Side-chain replacements in a nanobody against a Rhodothermus 2OG-Fe(II) oxygenase

The target was a 2OG-Fe(II) oxygenase from Rhodothermus: MERARPIDRRRMASWIDPFIETLARQGWATTTEAFTPAQIQALYREAQELDRVGAFRPAAIGHGAEQTLRRDIRGDRIYWLDPEHPTPAQEVYWQVVDQLRRRLNETLFLSLHDAEAHLAIYPPGSFYRRHLDQHRGRALRLITLVLYLNPDWRPEDGGQLRIYPDPEAPDEGIDLLPEGGLLVGFRSDTIPHEVLPARRARYSLTGWLRRFDPLALLR

The starting binder was a nanobody (VHH): EVQLVESGGGVVQPGGSLRLSCAASGSTISDLVMYWYRQAAGIERELIATIYRDGATLYVDSVKGRFTISRDNSENTMYLQMNSLRAEDTGLYYCAAWNPALGSDRLYWGQGTLVTVSS

Predicted starting complex, target first:
């Protein structure tokens, strides 16, 4: 009797619905089940290859013609991914993100059309002051996804993502260590957050699930 | 442009070994992150092994312990040593390369070499 090879859909499905339920209930969610350790290692090494060749650029704040570099506000360097020409490690990222996007549309009716993502490096001591994520171009960023890539991160290294999920307690933050394999999701326009300084370089892959806004084209 | 040519494919019995080669031209392989992919009939191409510029390697679980990716910078050639071959290893094997210094994540591909594992 020939049996079909199991599809790895069960692993992805098992984490996706609880993640979406938590995101819907409280505006943010985390998981360590979205990527395997080998997939995280591949993304981490890829970021190191790009860093060694100087491919990262300082990150700006603002949007469109108002973009500017403000290192007193954010100190990361970024590398935008091209979803039409992914490396193998990036292809895995896009597949996971696409599965999450489709399931979000089915369950929360968000009409998410696509995603964009960049790698980010925070050199030791760099930070990103408290902010809300801003839209980019003609698309609304609705869900922020941050995937941490760092091996062997310890609490004394610092570098927490601090989120402020309660508008009635705006100074009460929750700290998340940027441990490799941690995926953090939050509603982009409602959850203020910052990046605290670390003792070592801090690598992440940040993405946004987006919906096109026809009204943005009229501006 | 980087050009890649695979060789060393053939017919082998289960439990046997083959060594594939990927000769590169148009760039020095020490500047490249390089990959082996395989494609069985009716299935999408899958990554099986990676070698980074510093020599570190990653493998998918299905080949870990049986396959070894390596390179010889003096020959400008990457290799895949395949041991303990199984029928499920049958397919078209491609090498690919990424040059992170070029400002694009585009892969360069070889044409493939066929490996058939059958009794």
């Amino acid at each position: 009797m020939e049996r079909a090879r199991p599809i790895d859909r069960r692993r992805m499905a098992s984490w996706i619905d609880p993640f979406i339920e938590t995101l819907a209930r409280q505006g943010w969610a985390t998981t360590t089940e979205a990527f395997t350790p080998a997939q995280i290692q591949a993304l981490y090494r890829e970021a190191q290859e790009l860093d060694r060749v100087g491919a990262f650029r300082p990150a700006a704040i603002g949007h469109g013609a108002e973009q500017t570099l403000r290192r007193d506000i954010r100190g990361d360097r970024i590398y935008w991914l091209d979803p039409e020409h992914p490396t193998p490690a990036q292809e895995v990222y896009w597949q996971v993100v696409d599965q999450l996007r489709r399931r979000l549309n089915e369950t929360l009716f968000l009409s998410l059309h696509d995603a964009e993502a960049h790698l980010a490096i925070y050199p030791p001591g760099s930070f990103y002051r408290r902010h809300l994520d801003q839209h980019r171009g003609r698309a609304l960023r609705l869900i922020t996804l941050v995937l941490y890539l760092n091996p062997d991160w310890r609490p004394e290294d610092g570098g927490q993502l601090r989120i402020y999920p309660d508008p009635e307690a705006p100074d009460e933050g929750i700290d998340l260590l940027p441990e490799g394999g941690l995926l953090v999701g939050f509603r982009s326009d409602t959850i203020p957050h910052e990046v605290l300084p670390a003792r070592r370089a801090r690598y992440s892959l940040t993405g946004w699930l987006r919906r096109f806004d026809p009204l943005a084209l009229l501006r | 442009e980087v050009q890649l040519v695979e060789s060393g494919g053939g017919v082998v019995q289960p439990g046997g070994s083959l060594r594939l080669s990927c000769a590169a031209s148009g760039s020095t392989i020490s500047d490249l992150v390089m990959y082996w992919y395989r494609q069985a009939a009716g299935i999408e191409r899958e990554l099986i092994a990676t070698i980074y510029r510093d020599g570190a390697t990653l493998y998918v679980d299905s080949v870990k312990g049986r396959f070894t990716i390596s390179r010889d910078n003096s020959e400008n050639t990457m290799y895949l040593q395949m041991n303990s071959l199984r029928a499920e290893d049958t397919g078209l094997y491609y090498c690919a390369a990424w040059n992170p210094a070029l400002g694009s994540d585009r892969l360069y591909w070889g044409q493939g070499t066929l490996v058939t594992v059958s009794s």

Residues are numbered sequentially along each chain, not by an antibody scheme. The site comprised a helical stretch of the target from Ala38 to Val53, bearing the charged Arg45, Glu46, Glu49 and Arg52, and a neighbouring patch that included Tyr79 and His85 through Pro88. All structures and outcomes here are computed predictions, untested by experiment. Each design was made from, and compared with, the current lead, initially the starting nanobody.

The first design carried Ala56→Gly/Leu58→Asp in CDR2, where Ala56 had rested against target Arg45, and Leu58 against target Gln41 and Ala42. In a word, the prediction was worse. Gly56 only grazed Arg45, and Asp58 hydrogen-bonded to Gln41, which probably did not repay the lost nonpolar packing.

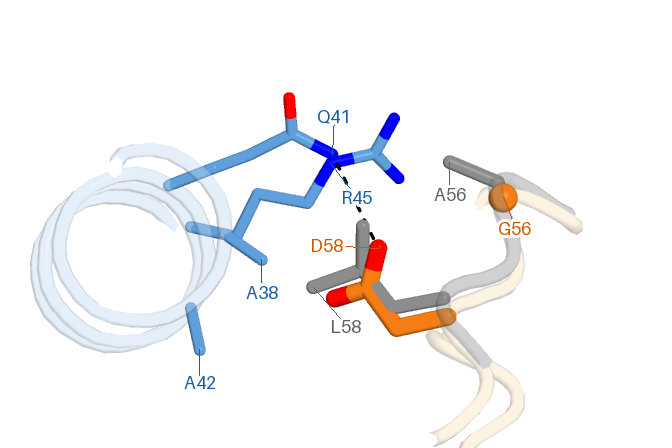
Ala56→Gly/Leu58→Asp near target Gln41, Ala42 and Arg45, with old side chains gray, new ones orange and target residues blue. Dashes in these pictures mark polar contacts in a single prediction; the text counts only contacts that most of the models share.

In Tyr52→Asp/Ala101→His, the original tyrosine had lain against target Arg45 and Glu49, and the alanine against target Val53. The predicted effect on engagement was a large reduction. The binder could not be placed reliably, so its new contacts were unknown. Trading a ring for a carboxylate near Glu49 may have hurt, as may the bulk of histidine.

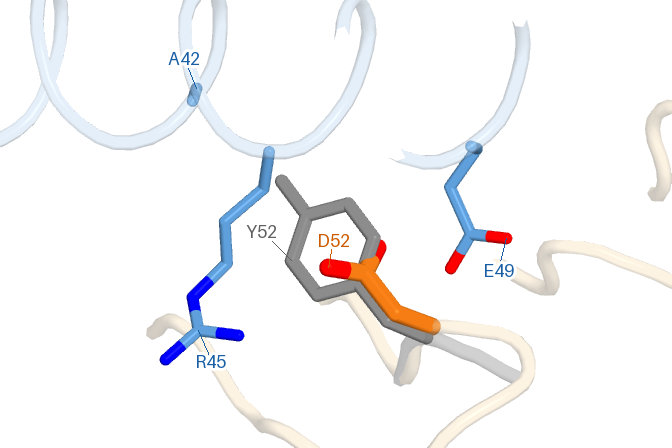
Tyr52→Asp, overlaid on the earlier pose, near target Arg45 and Glu49.

Val33→Tyr/Asp105→Gln replaced a CDR1 valine that touched target Glu49 and a CDR3 aspartate that hydrogen-bonded to target Tyr79 and Gln90. Carrying both, the binder was severely impaired in predicted binding. No dependable complex emerged; tyrosine may have been too large for the valine's space, though neither replacement was tested alone.

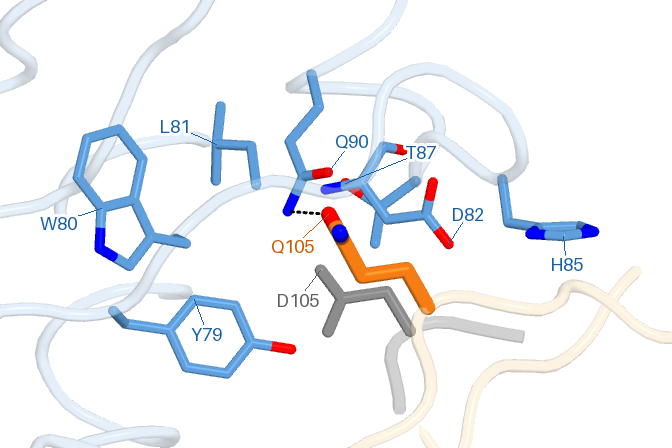
Asp105→Gln near target Tyr79, His85, Thr87 and Gln90.

Pro100→Phe/Ala101→Leu altered adjacent CDR3 residues that had met target Glu49 and Val53, respectively. The computed verdict was far worse. The binding geometry became uncertain, perhaps because larger side chains crowded the helix or because the loop needed proline's rigidity.

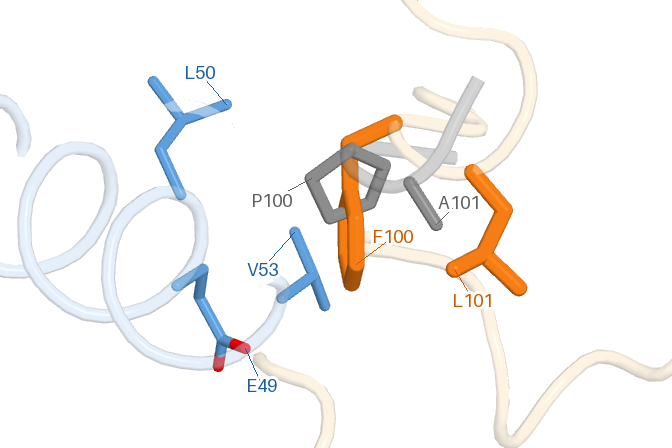
Pro100→Phe/Ala101→Leu near target Glu49, Leu50 and Val53.

Tyr35→Asn changed a single CDR1 residue, whose ring had lain against target Pro88. Modelled engagement fell sharply, and no trustworthy pose remained. Aromatic rings pack well against proline, and a short polar amide probably could not supply that surface.

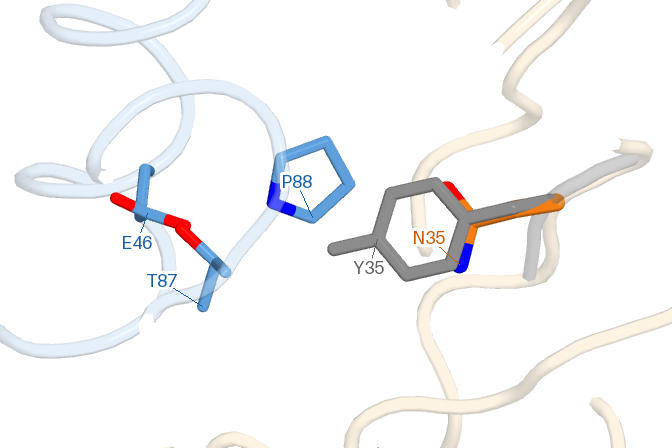
Tyr35→Asn, overlaid on the earlier pose, near target Glu46, Thr87 and Pro88.

Leu58→Ile/Trp98→Val replaced the leucine beside target Gln41 and Ala42, and a tryptophan spanning target Glu46, Leu50 and Thr87. With this pair, the nanobody was expected to bind far less well. Its placement was unresolved. Tryptophan had bridged the two parts of the site, a reach that valine presumably lacked, although isoleucine may also have contributed.

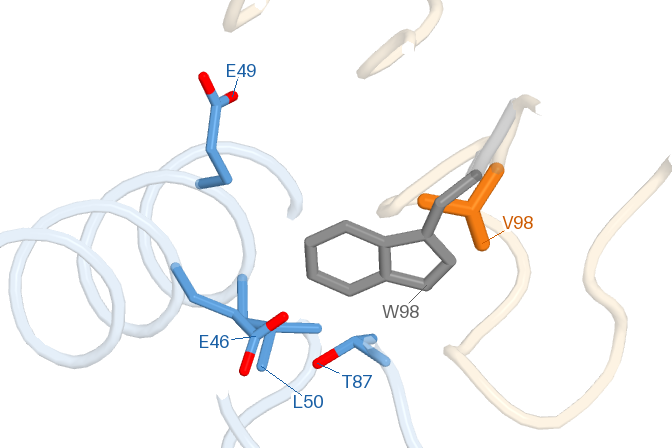
Trp98→Val, overlaid on the earlier pose, near target Glu46, Leu50 and Thr87.

Tyr52→Lys/Asp105→Glu exchanged the ring over target Arg45 and Glu49 for an amine, and lengthened the acid bonded to target Tyr79 and Gln90. The prediction, in short, was much worse. Without a reliable pose, repulsion between lysine and Arg45 and a poor fit of the longer acid both remained possible causes.

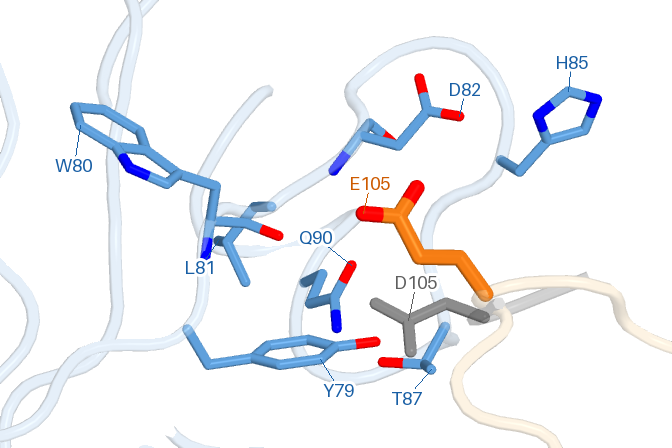
Asp105→Glu, overlaid on the earlier pose, near target Tyr79, Thr87 and Gln90.

In Ile29→Val/Asp105→Thr, the isoleucine had made no lasting target contact, while the aspartate had touched target Thr87 besides bonding to Tyr79 and Gln90. Predicted engagement improved, and this design became the current lead. Thr105 stayed against Thr87 and hydrogen-bonded to the backbone of target His85, while the backbone of binder Gly103 bonded to Tyr79. Binder Ala101 and Leu107 lost contact with target Val53 and Pro88, respectively. The rearranged hydrogen bonds plausibly suited CDR3 better, but an indirect effect of Val29 could not be excluded.

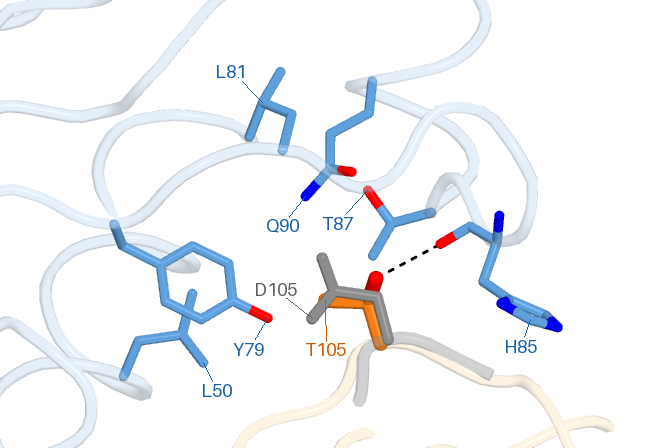
Asp105→Thr near target Tyr79, His85, Thr87 and Gln90.

Tyr52→Phe/Thr105→Gly removed the hydroxyl from a ring then resting on target Arg45, and the side chain that met target His85 and Thr87. So altered, the binder improved in predicted binding and became the current lead. Phe52 covered both Arg45 and Glu49 of the target, and Gly105 bonded to His85 backbone to backbone. Binder Asp54 gained a salt bridge to target Arg52, and binder Ala56 and Ala101 settled against target Arg45 and Val53, although the Gly103 bond was lost. Glycine's flexibility may have eased the backbone pairing, or phenylalanine may have seated CDR2 better.

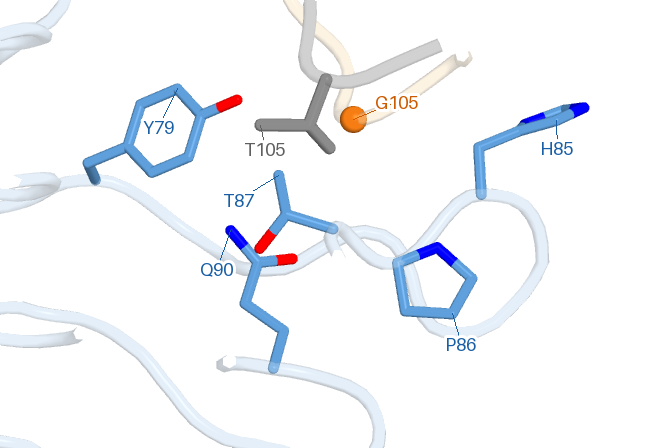
Thr105→Gly near target His85, Pro86 and Thr87.

Ser104→Phe enlarged a CDR3 residue lying against target His85. Put briefly, the computed result was far worse. Phe104 still touched His85; binder Gly103 regained its bond to target Tyr79, and binder Ala101 left target Val53. These modest changes did not explain so large a loss.

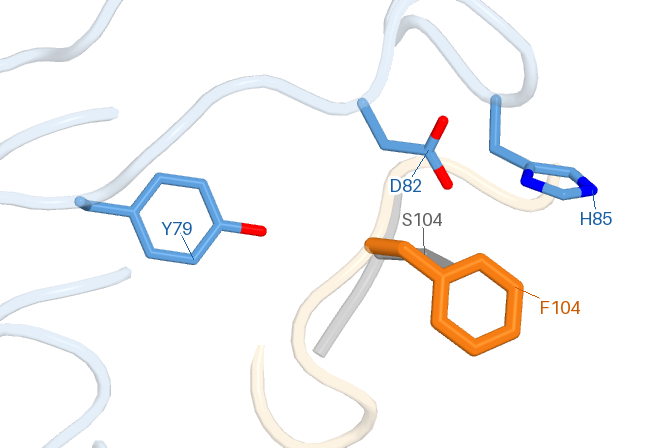
Ser104→Phe near target Tyr79, Asp82 and His85.

Phe52→Arg/Arg106→Pro replaced the ring on target Arg45 and Glu49 and an arginine that only brushed target His85. The effect on modelled engagement was a steep decline, with no well-defined complex. A positive charge beside Arg45 could have been responsible, as could proline's constraint on the CDR3 backbone.

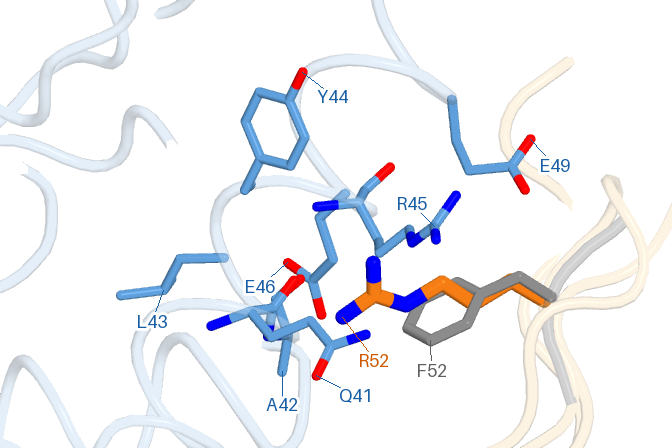
Phe52→Arg, overlaid on the earlier pose, near target Arg45, Glu46 and Glu49.

Arg53→Ser shortened a CDR2 residue that had engaged target Glu49 through packing, a salt bridge and a backbone hydrogen bond. Carrying serine, the binder was predicted to bind better, and it became the current lead. Ser53 kept the backbone bond and added hydrogen bonds to target Glu49 and Arg52. The backbone of binder Asp31 also bonded to Arg52, and binder Arg106 bonded to target His85. Binder Asp54 lost its salt bridge to Arg52 but no longer sat near the like charge of Glu49. A small hydroxyl side chain probably suited this mixed-charge surface better than a long cation close to the target's own arginine.

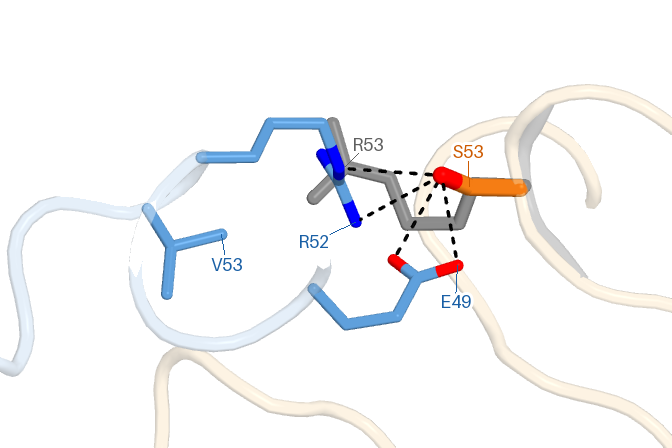
Arg53→Ser near target Glu49, Arg52 and Val53.

Gly103→Tyr/Gly105→Tyr added rings where one glycine had skimmed target Tyr79 and the other had paired with the backbone of target His85. The one-word summary of the prediction was worse. Tyr103 still scarcely reached Tyr79, while Tyr105 lay along target His85 through Pro88 without the backbone bond. The binder shifted, its Tyr35 and Leu107 leaving Pro88 and its Arg106 losing the bond to His85. The new packing apparently displaced more useful contacts.

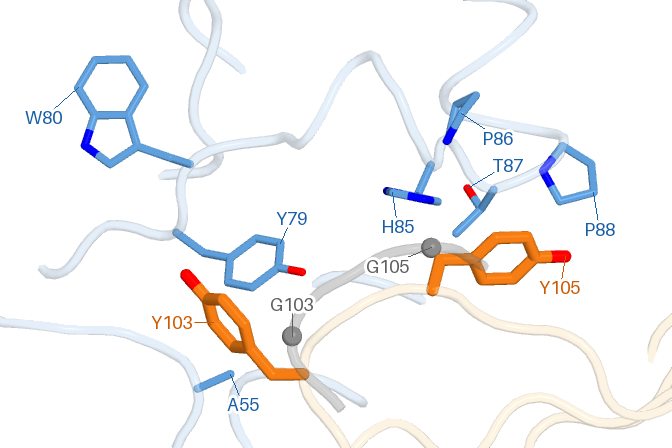
Gly103→Tyr/Gly105→Tyr near target Tyr79 and His85 through Pro88.

Tyr35→Phe/Trp98→Pro changed the ring on target Pro88 and the tryptophan across target Glu46, Glu49, Leu50 and Thr87. Computed engagement was greatly reduced, and the binder's position was indeterminate. Losing the broad indole seemed the likelier cause, although the tyrosine hydroxyl was never tested separately.

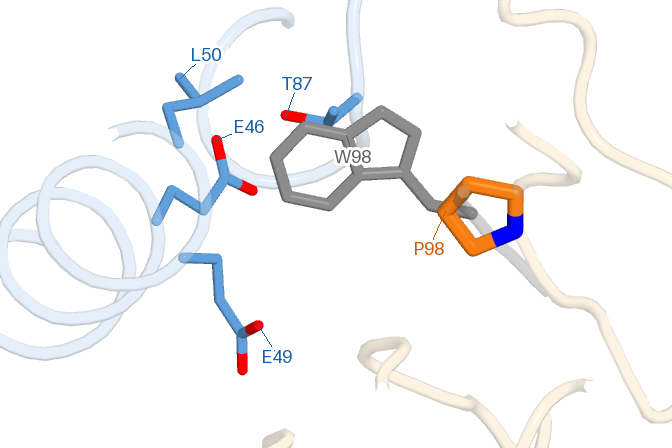
Trp98→Pro, overlaid on the earlier pose, near target Glu46, Glu49, Leu50 and Thr87.

Arg106→Ser shortened a side chain that lay against target His85 and hydrogen-bonded to it. With this replacement, predicted binding was essentially unchanged, and the current lead was retained. Ser106 made only glancing contact with target His85 and Pro86, suggesting that the arginine's bond contributed little.

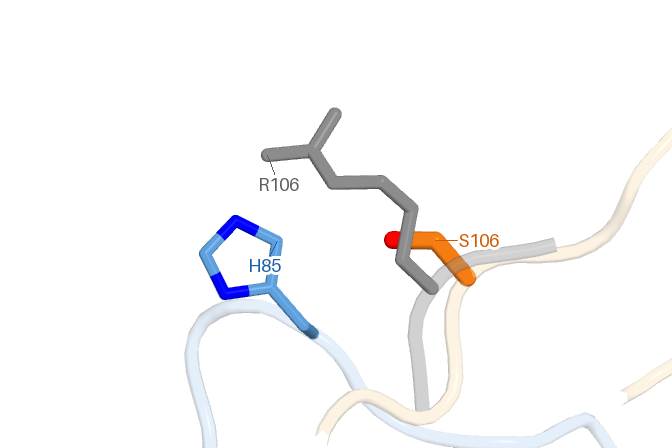
Arg106→Ser beside target His85.

In Val33→Arg/Phe52→Val, both original residues had touched target Glu49, and the phenylalanine also target Arg45. The modelled outcome was, simply, far worse. No credible pose showed whether arginine could pair with Glu49. Crowding at binder position 33 or loss of the ring at 52 would each fit the earlier designs.

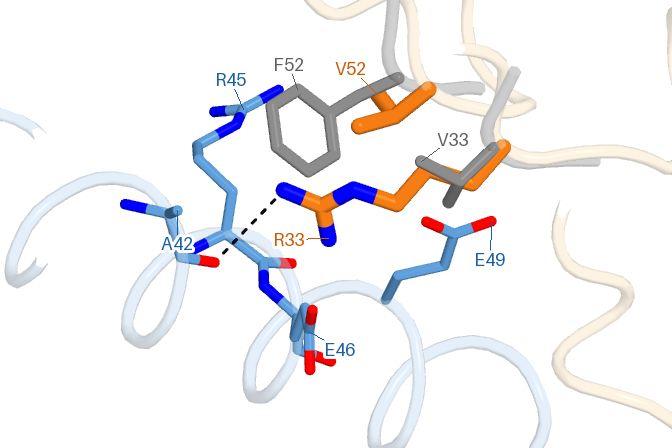
Val33→Arg/Phe52→Val near target Arg45, Glu46 and Glu49.

Arg106→Glu reversed the charge of the residue hydrogen-bonded to target His85. Predicted engagement was comparable to that of the current lead, which was kept. Glu106 rested against His85 without the bond, implying that charge mattered little here.

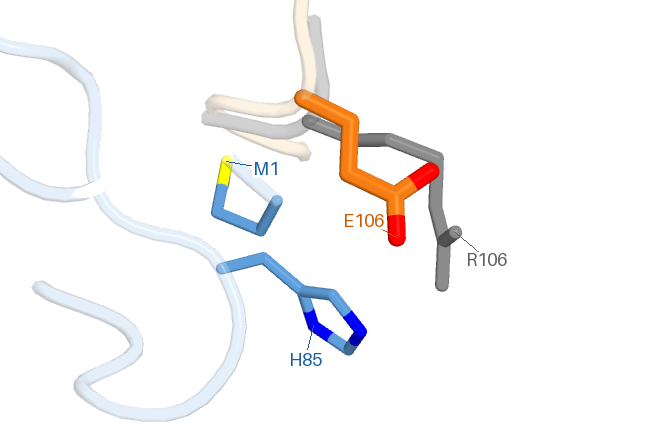
Arg106→Glu near target Met1 and His85.

The best design overall carried Ile29→Val/Tyr52→Phe/Arg53→Ser/Asp105→Gly. It had a confidently modelled interface and was predicted to bind far better than the starting nanobody.

Its sequence was: EVQLVESGGGVVQPGGSLRLSCAASGSTVSDLVMYWYRQAAGIERELIATIFSDGATLYVDSVKGRFTISRDNSENTMYLQMNSLRAEDTGLYYCAAWNPALGSGRLYWGQGTLVTVSS

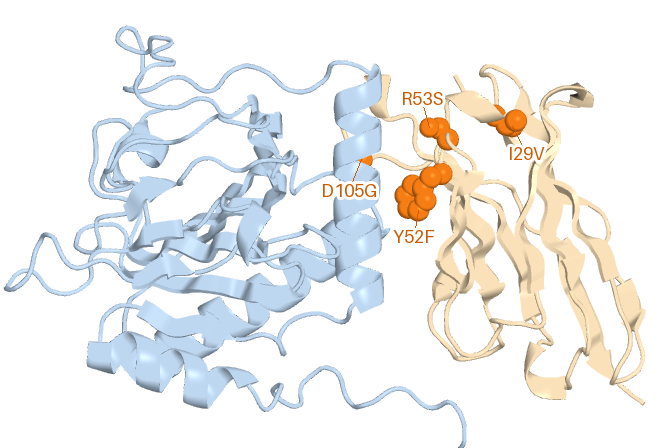
The whole final complex, with the target pale blue, the binder pale orange and side chains that differ from the start as orange spheres.

Against this target, the predictions favored an aromatic core in the binder: Tyr35 on target Pro88, Phe52 across target Arg45 and Glu49, and Trp98 bridging the helix and target Thr87. Of these, only Tyr35 was tested alone. Around them lay the binder's compact nonpolar Val33, Ala56, Leu58, Pro100 and Ala101, whose individual importance was not isolated. The charged face of the helix was best met by a small hydrogen-bonding serine at binder position 53, alongside the salt bridge from binder Asp54 to target Arg45.

Near target His85, the predictions favored small residues at binder positions 103 to 105, with Gly105 pairing through its backbone, while position 106 accepted arginine, serine or glutamate. They disfavored designs that removed a core ring, put a charge at binder position 52, or added bulk at 33, 100, 101 or 103 to 105.